The starting design is a 122-residue nanobody set against a class I SAM-dependent methyltransferase from Thalassolituus. Every structure and binding effect described here is computed, not measured.

Target sequence: MSEWDAYADQWDSDERVIHYSQQAYQSLTQAINCDGLTILDFGCGTGRLTELLHPQAKRIVAVDSSEKMIGVLAAKNLPKAEPLAIGLNSSNSQPMHNTFDLIVASSVCAFLPDYQASLVLFRQLLKPQGYFVQWDWQKEAGDPAPGFTAEEIQAAFDQCLFKTISLQQAFTMQQGEDEVPVIMGIAQKRDQTGGCL

Starting nanobody: EVQLQASGGGFVQPGGSLRLSCAASGATTRIGIIGWFRQAPGKEREFVSAITTFSTGKHYYADSVKGRFTISRDNSKNTVYLQMNSLRAEDTATYYCAWRDLDIFSREWDYWGQGTQVTVSS

Predicted structure:
């Protein structure tokens, strides 16, 4: 049972979740032509981004470890989407190696146990020249909370043999009276010459 | 709502060790961060350490305690521990645990326990 299961029933009606997913979609499609792509939606939740990409994608594999979140997505009956209740890792992902044109991780990477190990996994799943995109809370160095500085993402992309295409604030979210930035990182798979350092 | 109970404070000599506990109730279905803060008399409250409540467990430490303090949690008891080793006089303070929600995109530490006193003295 995932810690996220308790959030599944109300996720799609939360205005902040709705706004975040719309902004992520807009920023993605302004940067990458998603028509006809085979896409992995990693940590898809209830599949809000999967829904938005579905009309133009060829195929979407949507993974989340929360069975309840995946249940919500499955009930949406999206023919080109393949919802999987799975914690995807190097042990269970080999059939999907070299499969995806695009991997998206919307508000996921900051919650992963080992971000660099996950980037290594994403390289294995991507086709040559495939793209990885992440959106995360942008934070100050030293803030004891999930999120990234731009420098952390840049260093991880470099260490894991991704070419950084873009690394910038994509939008903000309202939190009380404050606007909190969301950083979007776009990386392209480089030719393999070594492992993640 | 979330209620926090800090315990385990006491008197210890320099170089000694103590283990603080923070028991959380009302948080079993919530995703958040449990943090330890401390306040010495006449000083501002300062961050010490924090741990996320989801299974992957991210850990955070203030520079002043890195290598000496270890934060951990026991999910079966819904309890967070702060193991404090190589204690120094400057670690003397009232220690507080606090909760910060992640389920509402909050950046505020909204729930605080009562403090537990740690005194490091010869």
């Amino acid at each position: 049972m995932s810690e996220w299961d308790a959030y599944a029933d109300q996720w799609d009606s939360d205005e902040r979740v709705i706004h975040y997913s719309q902004q992520a979609y807009q920023s993605l499609t302004q940067a990458i032509n998603c028509d006809g792509l085979t896409i992995l939606d990693f940590g898809c939740g209830t599949g809000r981004l999967t829904e938005l990409l579905h009309p133009q994608a060829k195929r979407i594999v949507a993974v989340d470890s929360s069975e309840k979140m995946i249940g919500v997505l499955a009930a949406k009956n999206l023919p080109k989407a393949e919802p999987l209740a799975i914690g995807l890792n190097s042990s269970n992902s080999q059939p999907m190696h070299n499969t995806f044109d695009l991997i998206v991780a919307s508000s996921v990477c900051a919650f992963l146990p080992d971000y660099q190990a996950s980037l290594v996994l994403f390289r294995q799943l991507l086709k040559p020249q495939g793209y990885f995109v992440q959106w995360d809370w942008q934070k100050e160095a030293g803030d004891p909370a999930p999120g990234f500085t731009a420098e952390e993402i840049q260093a991880a992309f470099d260490q894991c043999l991704f070419k950084t295409i873009s690394l910038q604030q994509a939008f903000t979210m309202q939190q009380g009276e404050d606007e909190v930035p969301v950083i979007m990182g776009i990386a392209q798979k480089r030719d393999q010459t070594g492992g993640c350092l | 709502e979330v209620q926090l109970q800090a315990s385990g404070g006491g008197f210890v000599q320099p170089g000694g060790s103590l283990r603080l506990s923070c028991a959380a109730s009302g948080a079993t279905t919530r995703i958040g961060i449990i943090g330890w803060f401390r306040q010495a008399p006449g000083k501002e409250r300062e961050f010490v350490s924090a741990i996320t409540t989801f299974s992957t467990g991210k850990h955070y430490y203030a520079d002043s305690v890195k290598g000496r303090f270890t934060i951990s949690r026991d999910n079966s008891k819904n309890t967070v521990y702060l193991q404090m080793n190589s204690l120094r006089a400057e670690d003397t303070a009232t220690y507080y645990c606090a909760w910060r929600d992640l389920d509402i995109f909050s950046r505020e530490w909204d729930y605080w326990g009562q403090g537990t006193q740690v005194t490091v003295s010869s």

Residues are numbered sequentially along each chain, without an antibody numbering scheme. The binder's CDR1 lays Ile31 against the target's N-terminal helix at Glu3, Trp4 and Tyr7. CDR2 reaches target Glu3 and the stretch from Phe111 to Pro113. Binder Ile33, Phe47, Thr52, Tyr60, Arg100 and Leu102 gather around the target loop from Asp143 to Pro146, while CDR3 extends to target Tyr7, Arg16 and Trp137. Each round mutates the current lead, the best design up to that point.

In round 1, introducing Phe105Pro into the binder lowers its predicted affinity for the target. This CDR3 phenylalanine rests against target Arg16 and Trp137, and the proline variant has no reliable pose. Losing the broad ring may leave the loop short of support. The starting design remains the lead.

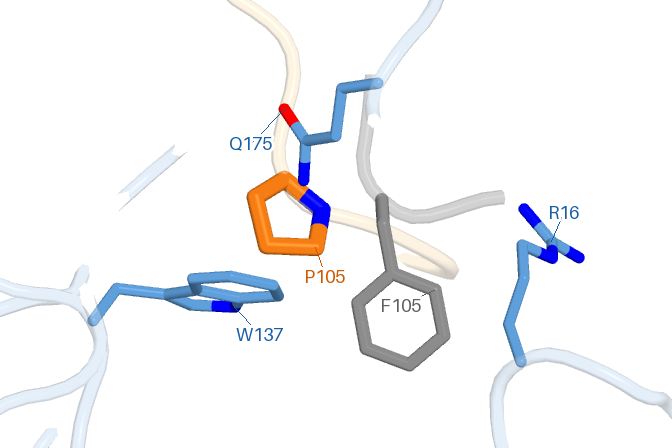
Phe105Pro is overlaid on the earlier pose near target Arg16, Trp137 and Gln175, with the old side chain gray, the new one orange and target residues blue. Throughout, dashed lines are the polar contacts of just the one model drawn; some don't hold up in repeat predictions, and the text doesn't count them.

For the Ser55His and Arg100Tyr variant of round 2, predicted affinity declines. Ser55 in CDR2 hydrogen-bonds to target Glu3 through both backbone and side chain, and Arg100 in CDR3 forms a salt bridge with target Asp143. Histidine is bulkier than serine, and tyrosine cannot supply arginine's charge. The variant cannot be placed with confidence, and either mutation could be responsible. Neither is kept.

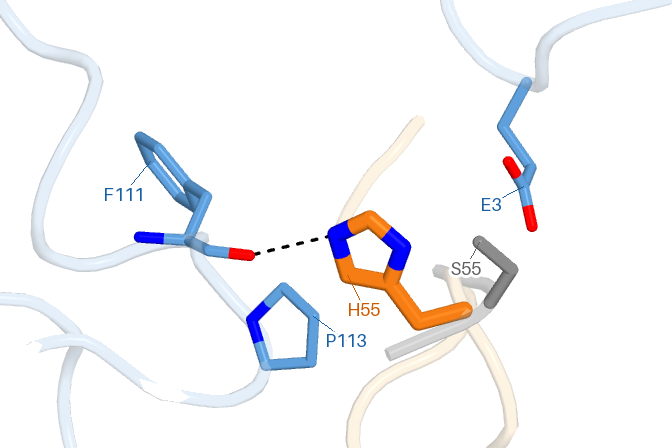
Ser55His is shown with target Glu3, Phe111 and Pro113.

After Ser55Thr and Phe105Glu in round 3, the binder is predicted to hold the target far more loosely than the current lead does. Threonine keeps the hydroxyl but adds a branch beside target Glu3, while glutamate puts a charge where a ring met target Trp137. No trustworthy pose emerges, so any pairing with target Arg16 is speculative. Both are dropped.

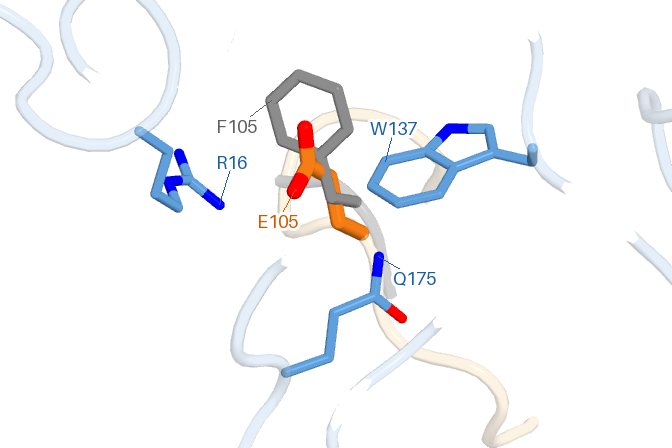
Phe105Glu is overlaid on the earlier pose beside target Arg16, Trp137 and Gln175.

In round 4, introducing Ile33Thr and Ile104Val weakens predicted binding. Ile33 in CDR1 covers target Ala145 and Pro146, and Ile104 in CDR3 only grazes target Arg16. The variant's placement is uncertain, but both mutations trim nonpolar surface, which may loosen the fit. The lead is unchanged.

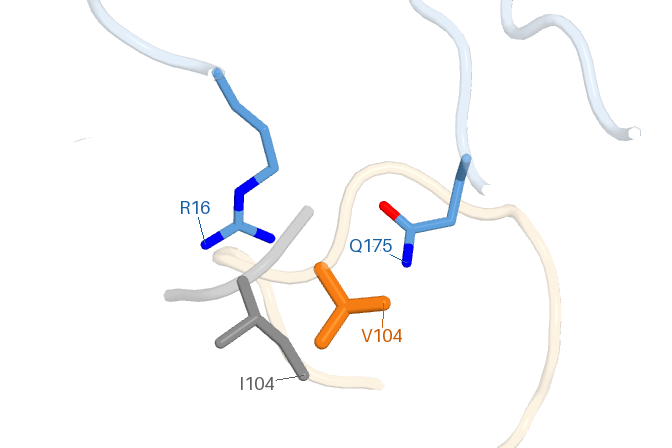
Ile104Val is shown with target Arg16 and Gln175.

For round 5's Ile104Phe and Ser106Thr variant, computed affinity improves. Phe104 lies against target Arg16 and Val17, a helical surface that isoleucine hardly reached. Ser106, also in CDR3, brushed target Gln175, and Thr106 has no lasting contact. Elsewhere, binder Phe54 gains contact with target Glu3, and binder Thr56 loses its hydrogen bond to the target's Phe111 backbone. The larger ring is a plausible source of the gain, though it is not tested alone. Both mutations enter the lead.

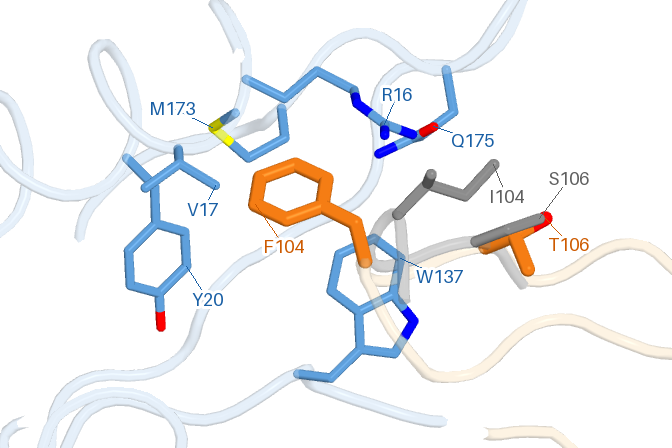
Ile104Phe and Ser106Thr are shown with the old binder overlaid on the new pose, near target Arg16, Val17, Tyr20 and Gln175.

After Arg100Gly and Arg107Gly in round 6, the modelled hold on the target is much looser than the current lead's. These CDR3 arginines supply the salt bridge to target Asp143 and packing against target Val180, respectively. Glycine offers neither and probably makes the loop more flexible. The variant finds no dependable pose and is discarded.

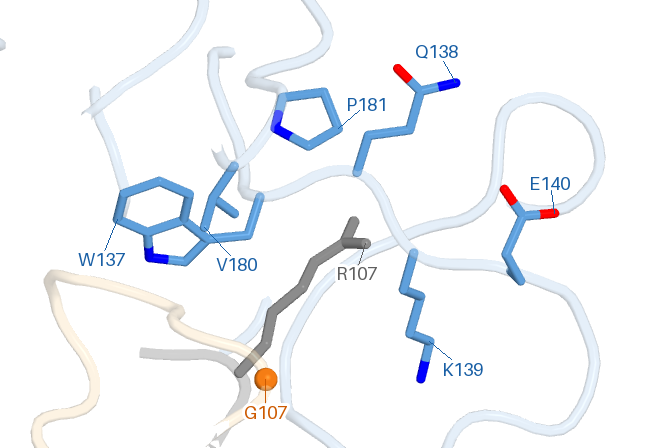
Arg107Gly is shown with target Trp137, Glu140, Val180 and Pro181.

Introducing Leu102Val and Phe104Glu in round 7 sharply lowers predicted affinity. Leu102 in CDR3 spans target Phe111 and Pro146, a reach that valine may lack. Glutamate replaces the ring against target Arg16 and Val17 with a charged group that is costly to bury. With the pose unresolved, these explanations are tentative. The lead stays as it is.

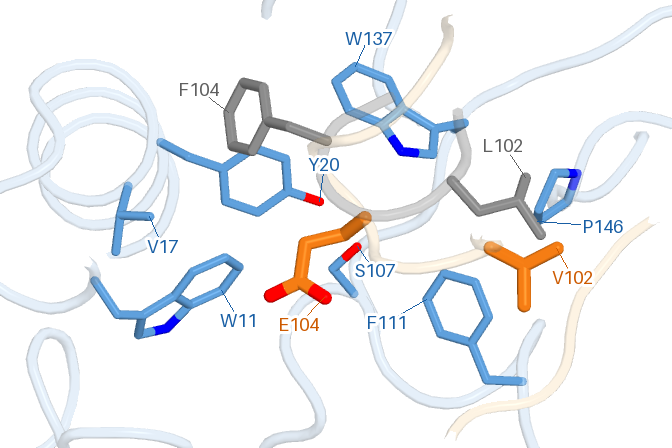
Leu102Val and Phe104Glu are shown with target Trp11, Val17, Phe111 and Pro146.

For the Thr56Leu and Phe104Tyr variant of round 8, expected affinity declines. Thr56 in CDR2 sits against target Pro113, where leucine adds bulk and removes a hydroxyl. Tyrosine adds a hydroxyl to the ring beside target Arg16 and Val17. Either could disturb a close fit, but there is no reliable pose to tell which. Neither is retained.

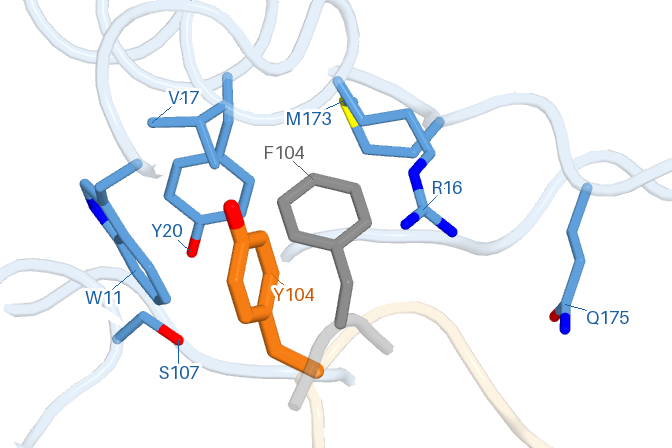
Phe104Tyr is shown with target Trp11, Arg16, Val17 and Tyr20.

After Ile33Leu and Phe105Asp in round 9, the binder's predicted grip is far weaker than the current lead's. Leucine reshapes the side chain covering target Ala145 and Pro146. Phe105 now lies against target Tyr20 and Trp137, aromatic neighbours that probably suit aspartate poorly. As in round 3, a variant with an acid at 105 has no convincing pose, though again a second mutation clouds the cause. The pair is set aside.

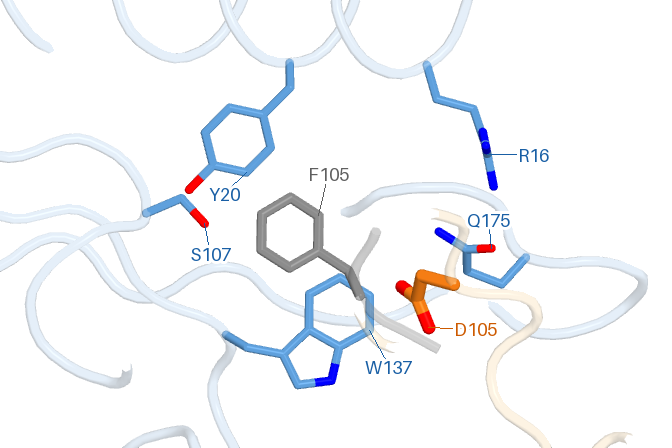
Phe105Asp is overlaid on the earlier pose near target Arg16, Tyr20 and Trp137.

In round 10, introducing Phe105Pro raises predicted affinity. Proline gives up target Tyr20 but stays against target Trp137. Binder Thr29 and Asp103 gain contacts with target Ala6 and Trp4, respectively, and binder Thr56 regains its hydrogen bond to the target's Phe111 backbone. The same mutation was unfavorable in round 1, before Phe104 and Thr106 were present. Perhaps, with Phe104 supporting the loop, a compact residue that restricts the backbone is more useful than a second large ring. Pro105 joins the lead.

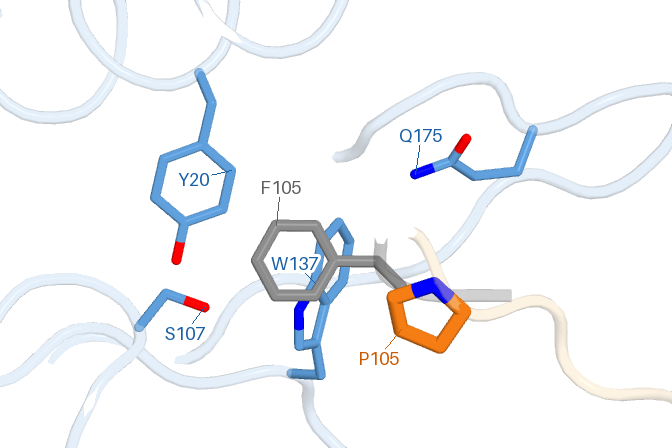
Phe105Pro is shown with target Tyr20, Ser107, Trp137 and Gln175.

For round 11's Asp103Val and Glu108Lys variant, modelled affinity improves. Both positions are in CDR3. Valine gives up aspartate's hydrogen bond to target Tyr7 but nestles among target Trp4, Tyr7 and Trp11, an aromatic cluster suited to a nonpolar side chain. Glu108 barely reached the like-charged target Asp178, whereas Lys108 forms a salt bridge with it. Binder Ile31 and Thr106 also pick up target Phe111 and Asp178, respectively, while binder Thr29 slips off target Ala6. Either mutation could account for the gain, and both are carried forward.

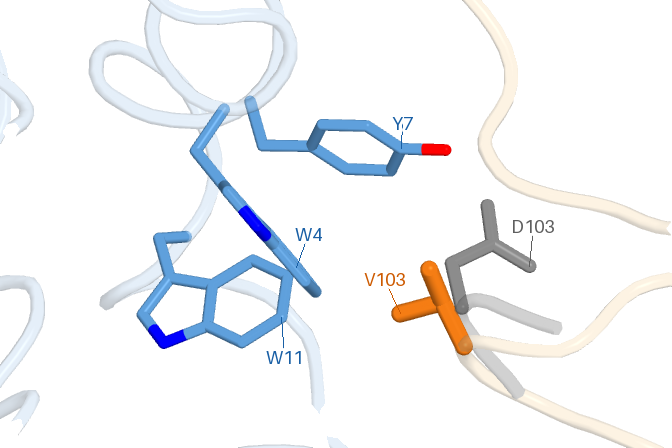
Asp103Val is shown with target Trp4, Tyr7 and Trp11.

After Thr29Asp, Phe54Asp and Arg107Leu in round 12, the binder is predicted to hold the target more tightly than the current lead does. Asp29 in CDR1 settles against target Ala6, which threonine only skimmed. Asp54 in CDR2 loses the ring's contact with target Phe111 and sits close to the like charge of target Glu3. Leu107 keeps a backbone hydrogen bond and packing with target Asp178 and adds nonpolar contact with target Val180. It gives up arginine's salt bridge to target Glu140 and its contacts with target Glu179 and Pro181. With so much lost, the contacts do not readily explain the gain. All three mutations pass into the lead.

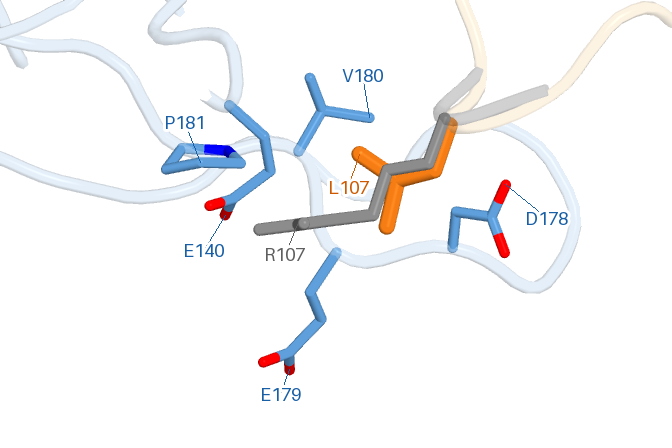
Arg107Leu is shown with target Glu140, Asp178, Glu179, Val180 and Pro181.

Introducing Ile31Thr and Pro105Trp in round 13 lowers computed affinity. Thr31 keeps the backbone hydrogen bond to target Tyr7 and contact with target Phe111, but no longer packs against target Glu3, Trp4 or Tyr7. Trp105 spreads beyond target Trp137 to Lys139, Ala145, Pro146, Gly147 and Val180, and binder Phe104 gains target Asp14. However, binder Thr106 leaves target Gln175, and binder Lys108 loses its salt bridge. The new contacts apparently do not repay the losses, and the variant is not adopted.

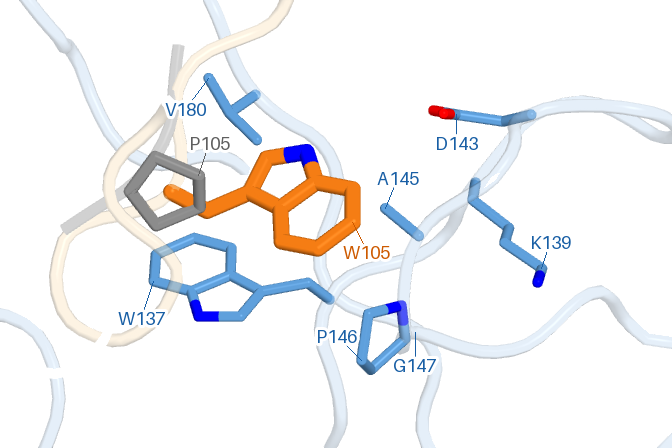
Pro105Trp is shown with target Trp137, Lys139, Ala145, Pro146 and Val180.

For the Thr52Val and Lys58Leu variant of round 14, predicted affinity declines steeply. Both positions are in CDR2. Val52 rests on target Pro146 just as threonine did. Lys58 donates hydrogen bonds to the target backbone at Ala110 and Leu112, which leucine's side chain cannot do, and Leu58 only grazes that stretch. This loss is the likelier cause, and the drop comes even though the like-charge contact between binder Asp54 and target Glu3 disappears. The lead keeps Thr52 and Lys58.

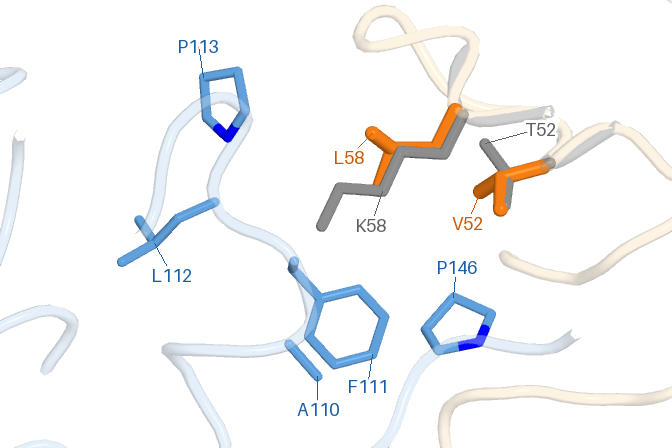
Thr52Val and Lys58Leu are shown with target Ala110, Phe111, Leu112, Pro113 and Pro146.

After Ile31Tyr, Ser55Asn and Phe104Glu in round 15, the expected hold is far looser than the current lead's. Tyrosine may be too large for Ile31's place among target Glu3, Trp4, Tyr7 and Phe111. Asparagine enlarges a residue whose backbone bonds to target Glu3, and glutamate removes the ring now lying against target Trp11, Arg16 and Val17. No pose is well supported, and the effects cannot be separated. None is kept.

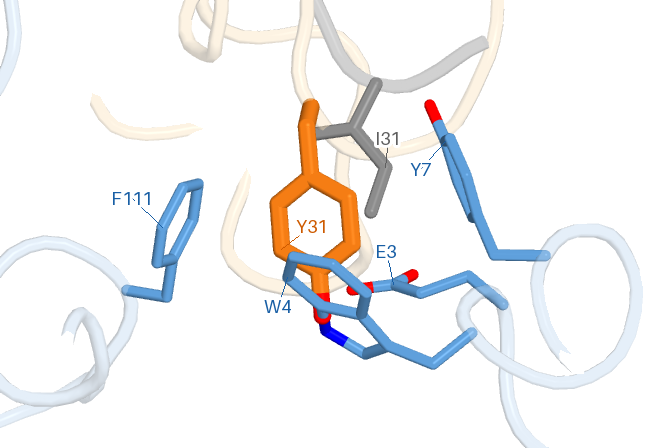
Ile31Tyr is overlaid on the earlier pose among target Glu3, Trp4, Tyr7 and Phe111.

In round 16, introducing Thr56Ser and Leu107Val reduces predicted affinity. Each side chain loses a carbon and a partner: Ser56 no longer rests on target Pro113, and Val107 keeps its contacts with target Asp178 but falls short of target Val180. The salt bridge from binder Lys108 also goes. Side-chain reach seems to matter here, and the lead is unchanged.

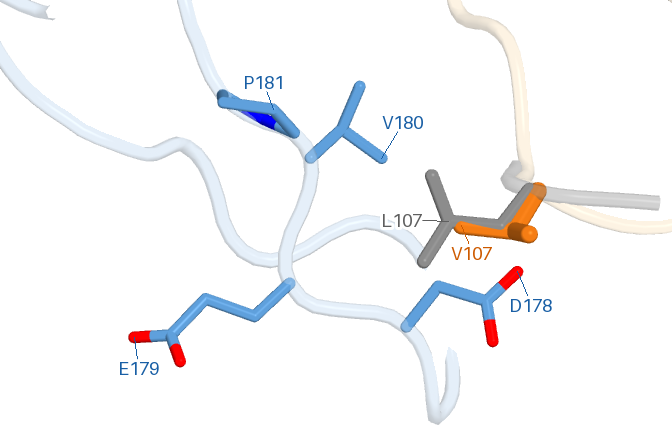
Leu107Val is shown with target Asp178, Glu179, Val180 and Pro181.

The best design overall is the lead from round 12, carrying Thr29Asp, Phe54Asp, Asp103Val, Ile104Phe, Phe105Pro, Ser106Thr, Arg107Leu and Glu108Lys. It is predicted to bind far better than the starting design, and its interface is modelled with confidence.

Final nanobody: EVQLQASGGGFVQPGGSLRLSCAASGATDRIGIIGWFRQAPGKEREFVSAITTDSTGKHYYADSVKGRFTISRDNSKNTVYLQMNSLRAEDTATYYCAWRDLVFPTLKWDYWGQGTQVTVSS

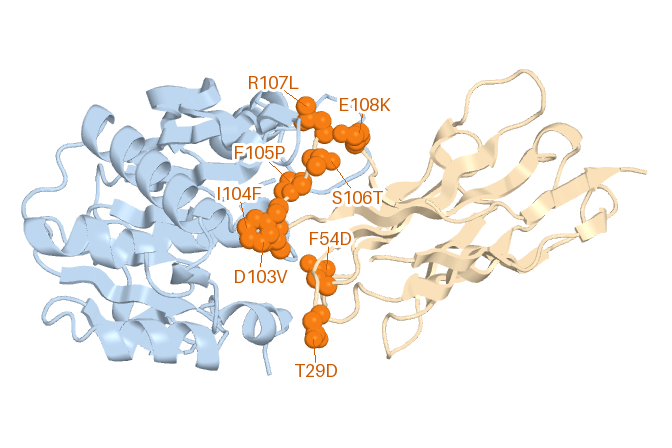
The final complex is shown with the target pale blue, the binder pale orange and the side chains that differ from the start as orange spheres.

Against this target, the predictions favor a nonpolar core of well-fitted side chains. Binder Ile31 and Val103 meet the target's N-terminal aromatics, Phe104 covers target Trp11, Arg16 and Val17, and Leu102 spans target Phe111 and Pro146. Binder Ile33, Phe47, Thr52 and Tyr60 line the target's Pro144 to Pro146 loop, and Leu107 reaches target Val180. Proline at 105 is favored against target Trp137, but only in the background containing Phe104 and Thr106.

Around that core, the predictions favor positive side chains on the binder: Lys58 for the target backbone at Ala110 and Leu112, Arg100 for target Asp143, and Lys108 for target Asp178. They also favor keeping a small Ser55 beside target Glu3 and Thr56 against target Pro113. They disfavor variants that put acids at 104 or 105, remove the charge at 58 or 100, resize Ile31, or shorten Leu102 or Leu107. Most of these preferences rest on combined mutations, so they are firmer as a pattern than for any single residue.